# Substitutions in a minibinder against a bacterial UPF0033 domain-containing protein

The target was a bacterial UPF0033 domain-containing protein, possibly a single domain of it. Its binding site was a mostly helical surface, with nonpolar side chains accompanied by several charged ones.

Target sequence: MEAAVRIDTRGALCPMPILELAKAMRALAPGTLVELVSTDRGLEADLPAWCEATGNPLVRMERRERLYVGWVRKAG

Starting minibinder, 82 residues: MSEEERERAELKRLLRAMIADLDREERKAGVEGATDEFKKSIRELIEEDFSDLKVLVKFFVKKFKEIKEELRKLRESKLAAQ

Computed backbone of the complex, before any changes:
């Protein structure tokens, strides 16, 4: 899956990946597809929760050993 | 003042209190500066306009409680070593 924006938060712990996503979203046009990359296991629960609460659809989420990748579309 | 404006003000007051509490806990544990990056992120929540502030604060409060518990354990470990 190809995204227009990639946010790499590897090494950062909760809640930093979510904060970085929120910061990036403020500058993005509606419909933009964002890839969020993290090594924090907490993202597996946190990203869906954030997406649901903010109305930004979680398009896809993958786990590759210790890597968590989420694809979020900017609502809007 | 609207309900939304009052709620945002209350959330920001909570965030400021969290910073002060972390400063105090760091001093008690002898590790001043240990949570500087986390506190910097709290200041971003206070100073910038996030439309999802309430949602973000929930994540920060969870982490804040975890950090306080770790600082408490460190303080207790040092006291036990005396």

On the target, the site ran from a loop containing Pro15 through the helical residues Met16, Ile18, Leu19, Ala22, Lys23 and Arg26, and included a second helical stretch from Asp46 to Thr54. The binder engaged it with helices 2 and 3 and their connecting loop.

All structures and effects on binding were computed, not measured. Each step made one substitution in the parent, the best design up to that point, and was compared with it.

## 1. F60E

In the starting design, Phe60 of binder helix 3 rested against target Pro15, Met16 and Leu19. F60E was predicted to be very harmful. Glutamate only grazed Pro15 and Leu19, and its charge probably suited this nonpolar patch poorly.

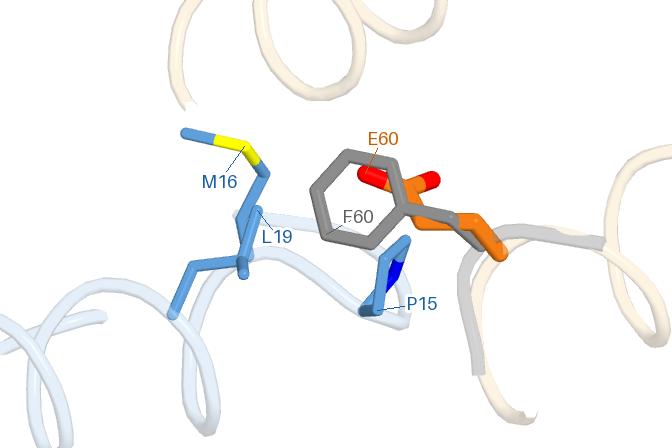
F60E is shown with the old side chain in gray, the new one in orange, and target Pro15, Met16 and Leu19 in blue. Here and below, any dashes link polar atoms that lie close in one sampled model; the text goes by what most predictions agree on, which may be fewer bonds.

## 2. F50A

F50A removed a ring in the binder loop that lay across target Leu19, Ala22, Lys23 and Arg26. The calculation strongly disfavored it. Alanine made only marginal contact with Arg26, and binder Phe60 lost target Met16. A methyl group was apparently too small to cover this surface.

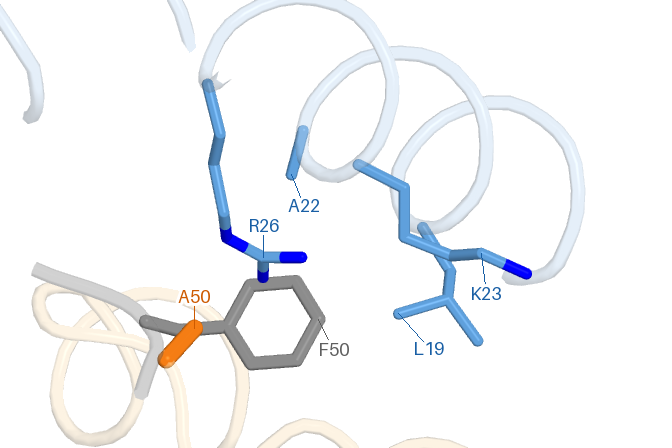
F50A is shown with target Leu19, Ala22, Lys23 and Arg26.

## 3. F60L

F60L put a smaller hydrophobic side chain in place of the ring covering target Pro15, Met16 and Leu19. It was predicted to destabilize the complex greatly. Leucine kept only Pro15, and binder Ser41 lost target Met16. Together with step 1, this suggested that the position needed the reach of the ring as well as its nonpolar character.

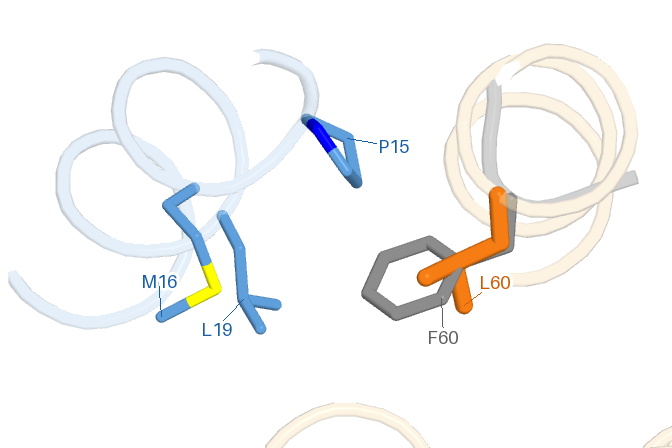
F60L is shown with target Pro15, Met16 and Leu19.

## 4. E37W

Glu37 in binder helix 2 had no consistent contact with the target. E37W was expected to help and was carried forward. The tryptophan lay against target Met16, probably extending the hydrophobic interface, as aromatic rings pair well with methionine.

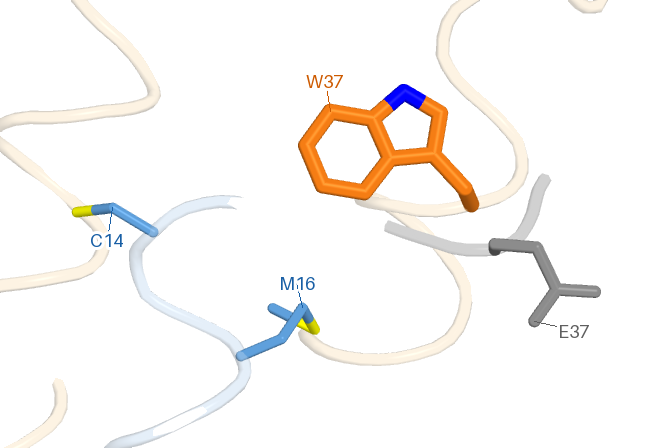
E37W is shown with target Cys14 and Met16.

## 5. E48G

E48G removed a binder loop side chain that formed a salt bridge with target Arg26. It was predicted to be harmless but offered no gain, so the parent was kept. Glycine scarcely reached Arg26, binder Asp49 lost its backbone hydrogen bond to that residue, and binder Glu44 came near the like-charged target Glu20. The salt bridge therefore seemed to contribute little.

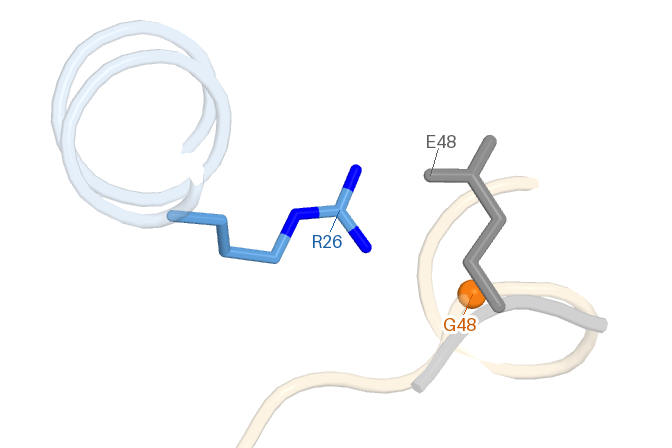
E48G is shown with target Arg26.

## 6. F50Q

F50Q placed a polar amide where the binder's ring had met target Leu19, Ala22, Lys23 and Arg26. This was predicted to be highly damaging. Glutamine retained only Lys23. The binder also lost the Glu44 salt bridge to target Lys23, the Asp52 hydrogen bond to target Trp50 and the Val55 contact with target Thr54. Like alanine, glutamine probably lacked the broad nonpolar face needed to seat the loop.

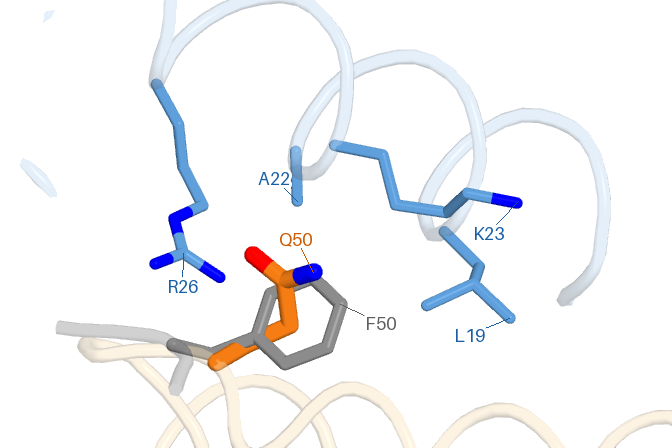
F50Q is shown with target Leu19, Ala22, Lys23 and Arg26.

## 7. E48M

E48M exchanged the glutamate paired with target Arg26 for a flexible, uncharged side chain. The calculation favored this variant, which became the parent. Methionine lay along target Lys23 and Arg26, while binder Asp52 and Phe60 gained packing against target Thr54 and Leu19, respectively. The hydrocarbon stems of lysine and arginine may have offered more through packing than the charge pair had provided.

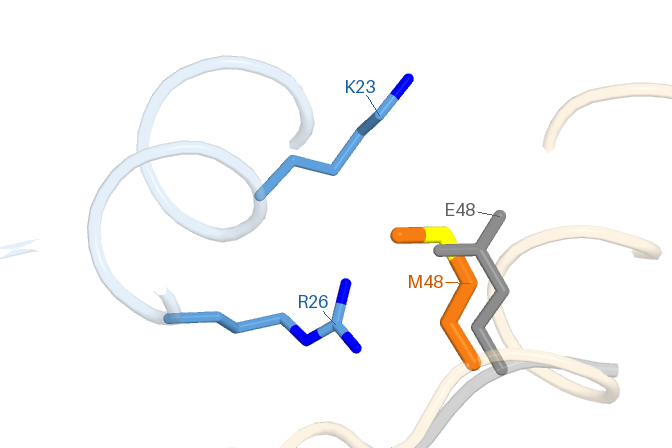
E48M is shown with target Lys23 and Arg26.

## 8. F59W

Phe59 in binder helix 3 contacted target Ile18, Asp46, Ala49 and Trp50. Enlarging it through F59W was expected to hurt severely. Tryptophan added a hydrogen bond to Asp46 and kept the other contacts except Ile18. The bulkier ring may have fitted poorly, although the contacts alone did not explain so large an effect.

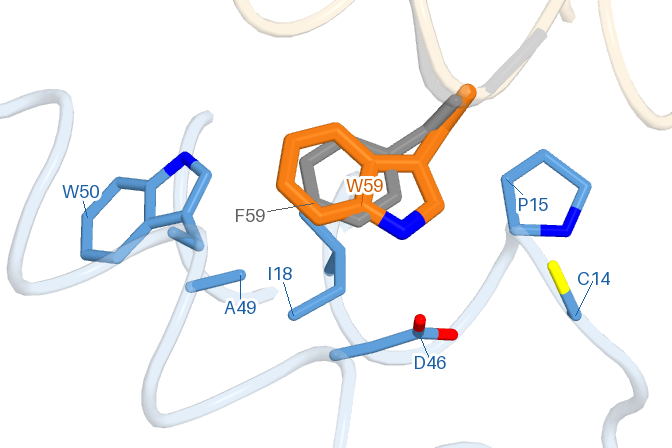
F59W is shown with target Cys14, Pro15, Ile18, Asp46, Ala49 and Trp50.

## 9. F59M

F59M replaced the same ring, beside target Ile18, Asp46, Ala49 and Trp50, with an unbranched chain. It was predicted to be tolerated, and the parent stayed in place. Methionine traded Ala49 for target Pro15, while binder Val55 lost target Thr54. An aromatic ring did not appear necessary here.

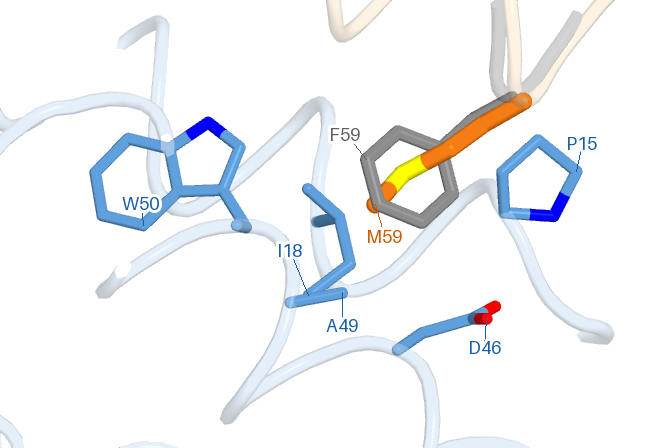
F59M is shown with target Pro15, Ile18, Asp46, Ala49 and Trp50.

## 10. D49E

Asp49 in the binder loop made a backbone hydrogen bond to target Arg26. The calculation neither favored nor disfavored D49E, and it was not retained. The bond persisted, presumably because it did not depend on side-chain length.

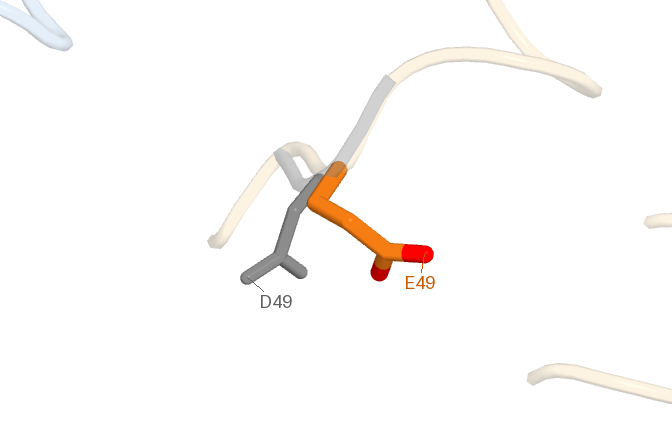
D49E is shown with no target residue near enough to be drawn.

## 11. D52L

D52L made a binder loop position nonpolar, replacing an aspartate that hydrogen-bonded to target Trp50 and touched Thr54. It was predicted to destabilize the complex substantially. Leucine lost both partners and lay against target Arg26 instead.

Neighboring contacts also changed. Binder Met48 moved from target Arg26 to Leu19, binder Phe50 lost Leu19, and binder Asp49 exchanged its backbone bond to Arg26 for a salt bridge. Aspartate had probably helped position the whole loop.

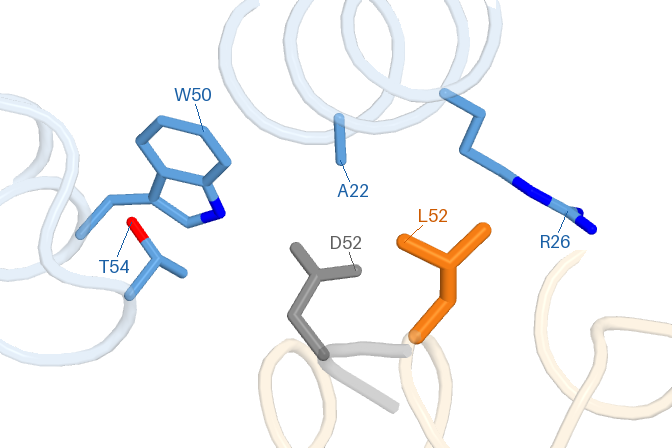
D52L is shown with target Ala22, Arg26, Trp50 and Thr54.

## 12. S41G

Ser41 in binder helix 2 sat against target Met16. S41G was predicted to be advantageous and joined the parent. Glycine only brushed target Met16 and Leu19, while binder Glu44 gained packing against target Lys23 and binder Phe59 lost target Ile18. Removing the side chain may have let the helix settle closer, but the contacts gave no clear explanation.

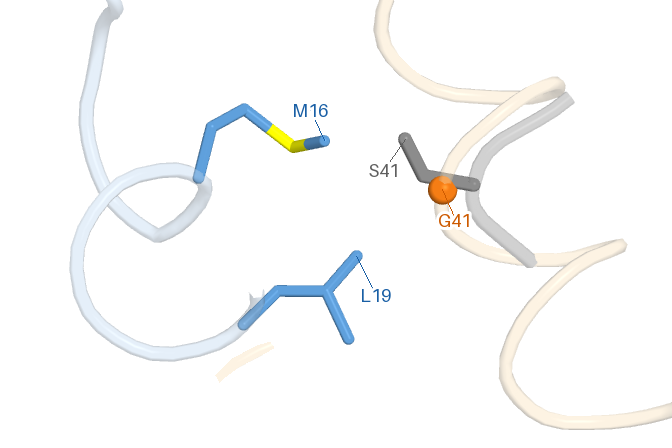
S41G is shown with target Met16 and Leu19.

## 13. E32P

E32P introduced proline at a binder loop position with no lasting target contact. The substitution was predicted to be neutral and was set aside. Proline made no steady contact either, consistent with a position outside the interface.

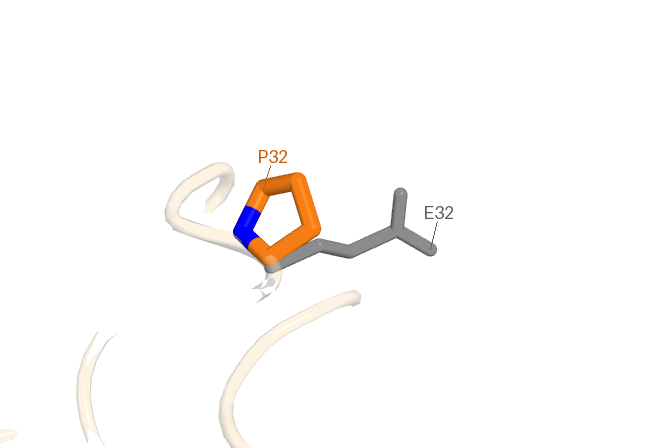
E32P is shown without target residues, as none lay close enough.

## 14. M48V

M48V shortened the binder side chain that spanned target Lys23 and Arg26. It was expected neither to help nor to hurt, so methionine remained. Valine kept only Arg26, and binder Lys63 gained contact with target Cys14. Nonpolar packing against the arginine may have been sufficient at this position.

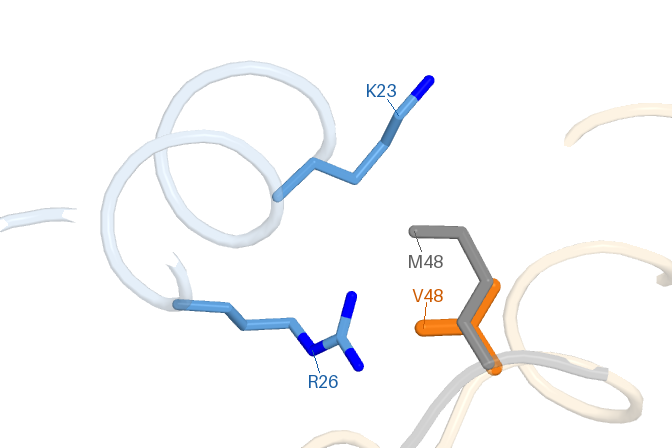
M48V is shown with target Lys23 and Arg26.

## 15. E44N

Glu44 in binder helix 2 lay against target Lys23 and formed a salt bridge with it, but was also near target Glu20. E44N was predicted to be harmless, without displacing the parent. Asparagine hydrogen-bonded to Lys23 and touched target Leu19. These contacts and relief of charge repulsion may have offset the lost salt bridge.

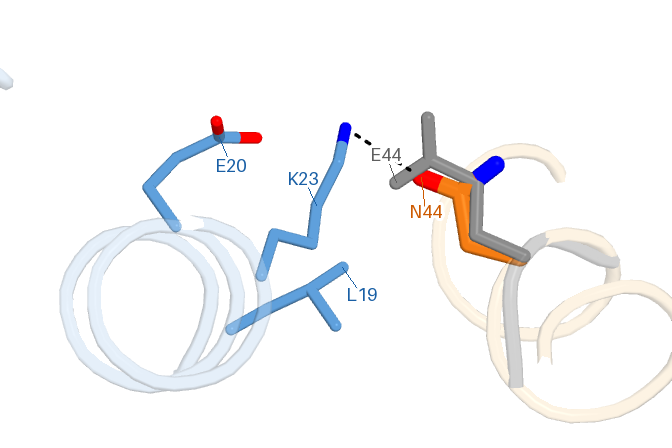
E44N is shown with target Leu19, Glu20 and Lys23.

## 16. F59L

In this parent, binder Phe59 touched target Asp46, Ala49 and Trp50. F59L was predicted to be tolerated but no better, and phenylalanine was kept. Leucine contacted target Ile18 and Asp46, binder Val55 reached target Trp50, and binder Lys62 formed a salt bridge with Asp46. These neighbors possibly compensated for the smaller side chain.

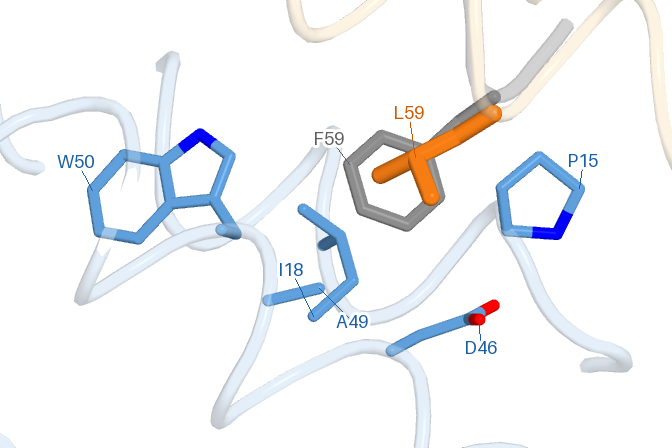
F59L is shown with target Pro15, Ile18, Asp46, Ala49 and Trp50.

## 17. L56F

L56F enlarged a residue of binder helix 3 that rested on target Ala22. It was predicted to be harmful. Phenylalanine reached target Ile18, Leu19, Ala22 and Trp50, and binder Lys62 paired with target Asp46. However, binder Asp52 lost its hydrogen bond to Trp50, binder Glu44 lost packing against target Lys23, and the backbone bond to target Arg26 passed from binder Asp49 to Met48. The added bulk probably displaced its neighbors.

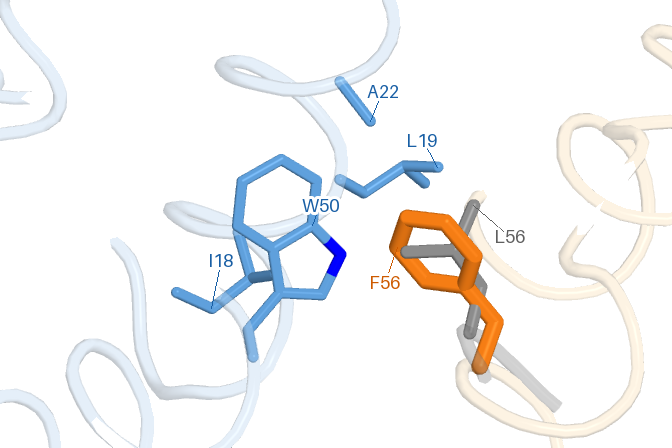
L56F is shown with target Ile18, Leu19, Ala22 and Trp50.

## Final design and site preferences

The best design combined E37W, E48M and S41G. The calculation strongly favored it over the start, and its interface was predicted with confidence.

Final sequence: MSEEERERAELKRLLRAMIADLDREERKAGVEGATDWFKKGIRELIEMDFSDLKVLVKFFVKKFKEIKEELRKLRESKLAAQ

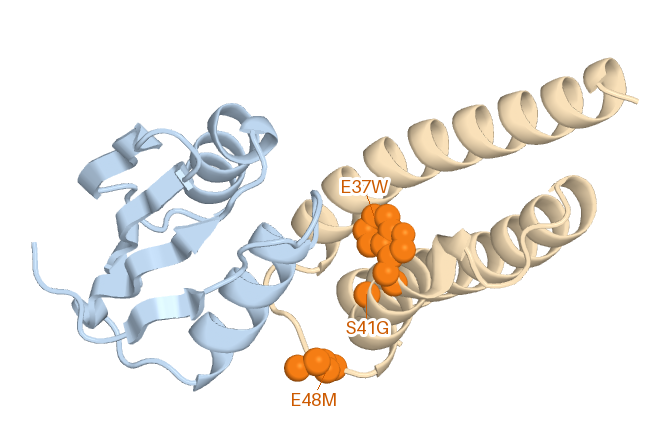
The final complex is shown with the target in pale blue, the binder in pale orange, and side chains differing from the start as orange spheres.

The predictions favored a binder anchored by two aromatic rings: Phe60 over target Pro15, Met16 and Leu19, and Phe50 across target Leu19, Ala22, Lys23 and Arg26. Binder Asp52 supplied a short polar partner for target Trp50. Around these, the calculation preferred binder Trp37, which in the final design covered target Leu13 and Met16, along with glycine at binder position 41 and methionine or valine at position 48 against target Arg26.

Binder position 59 accepted phenylalanine, methionine or leucine, and the salt bridges from positions 44 and 48 appeared replaceable. The predictions argued against smaller or polar side chains at binder positions 50 and 60, leucine at 52, and added bulk at 56 or 59, even where that bulk created new contacts.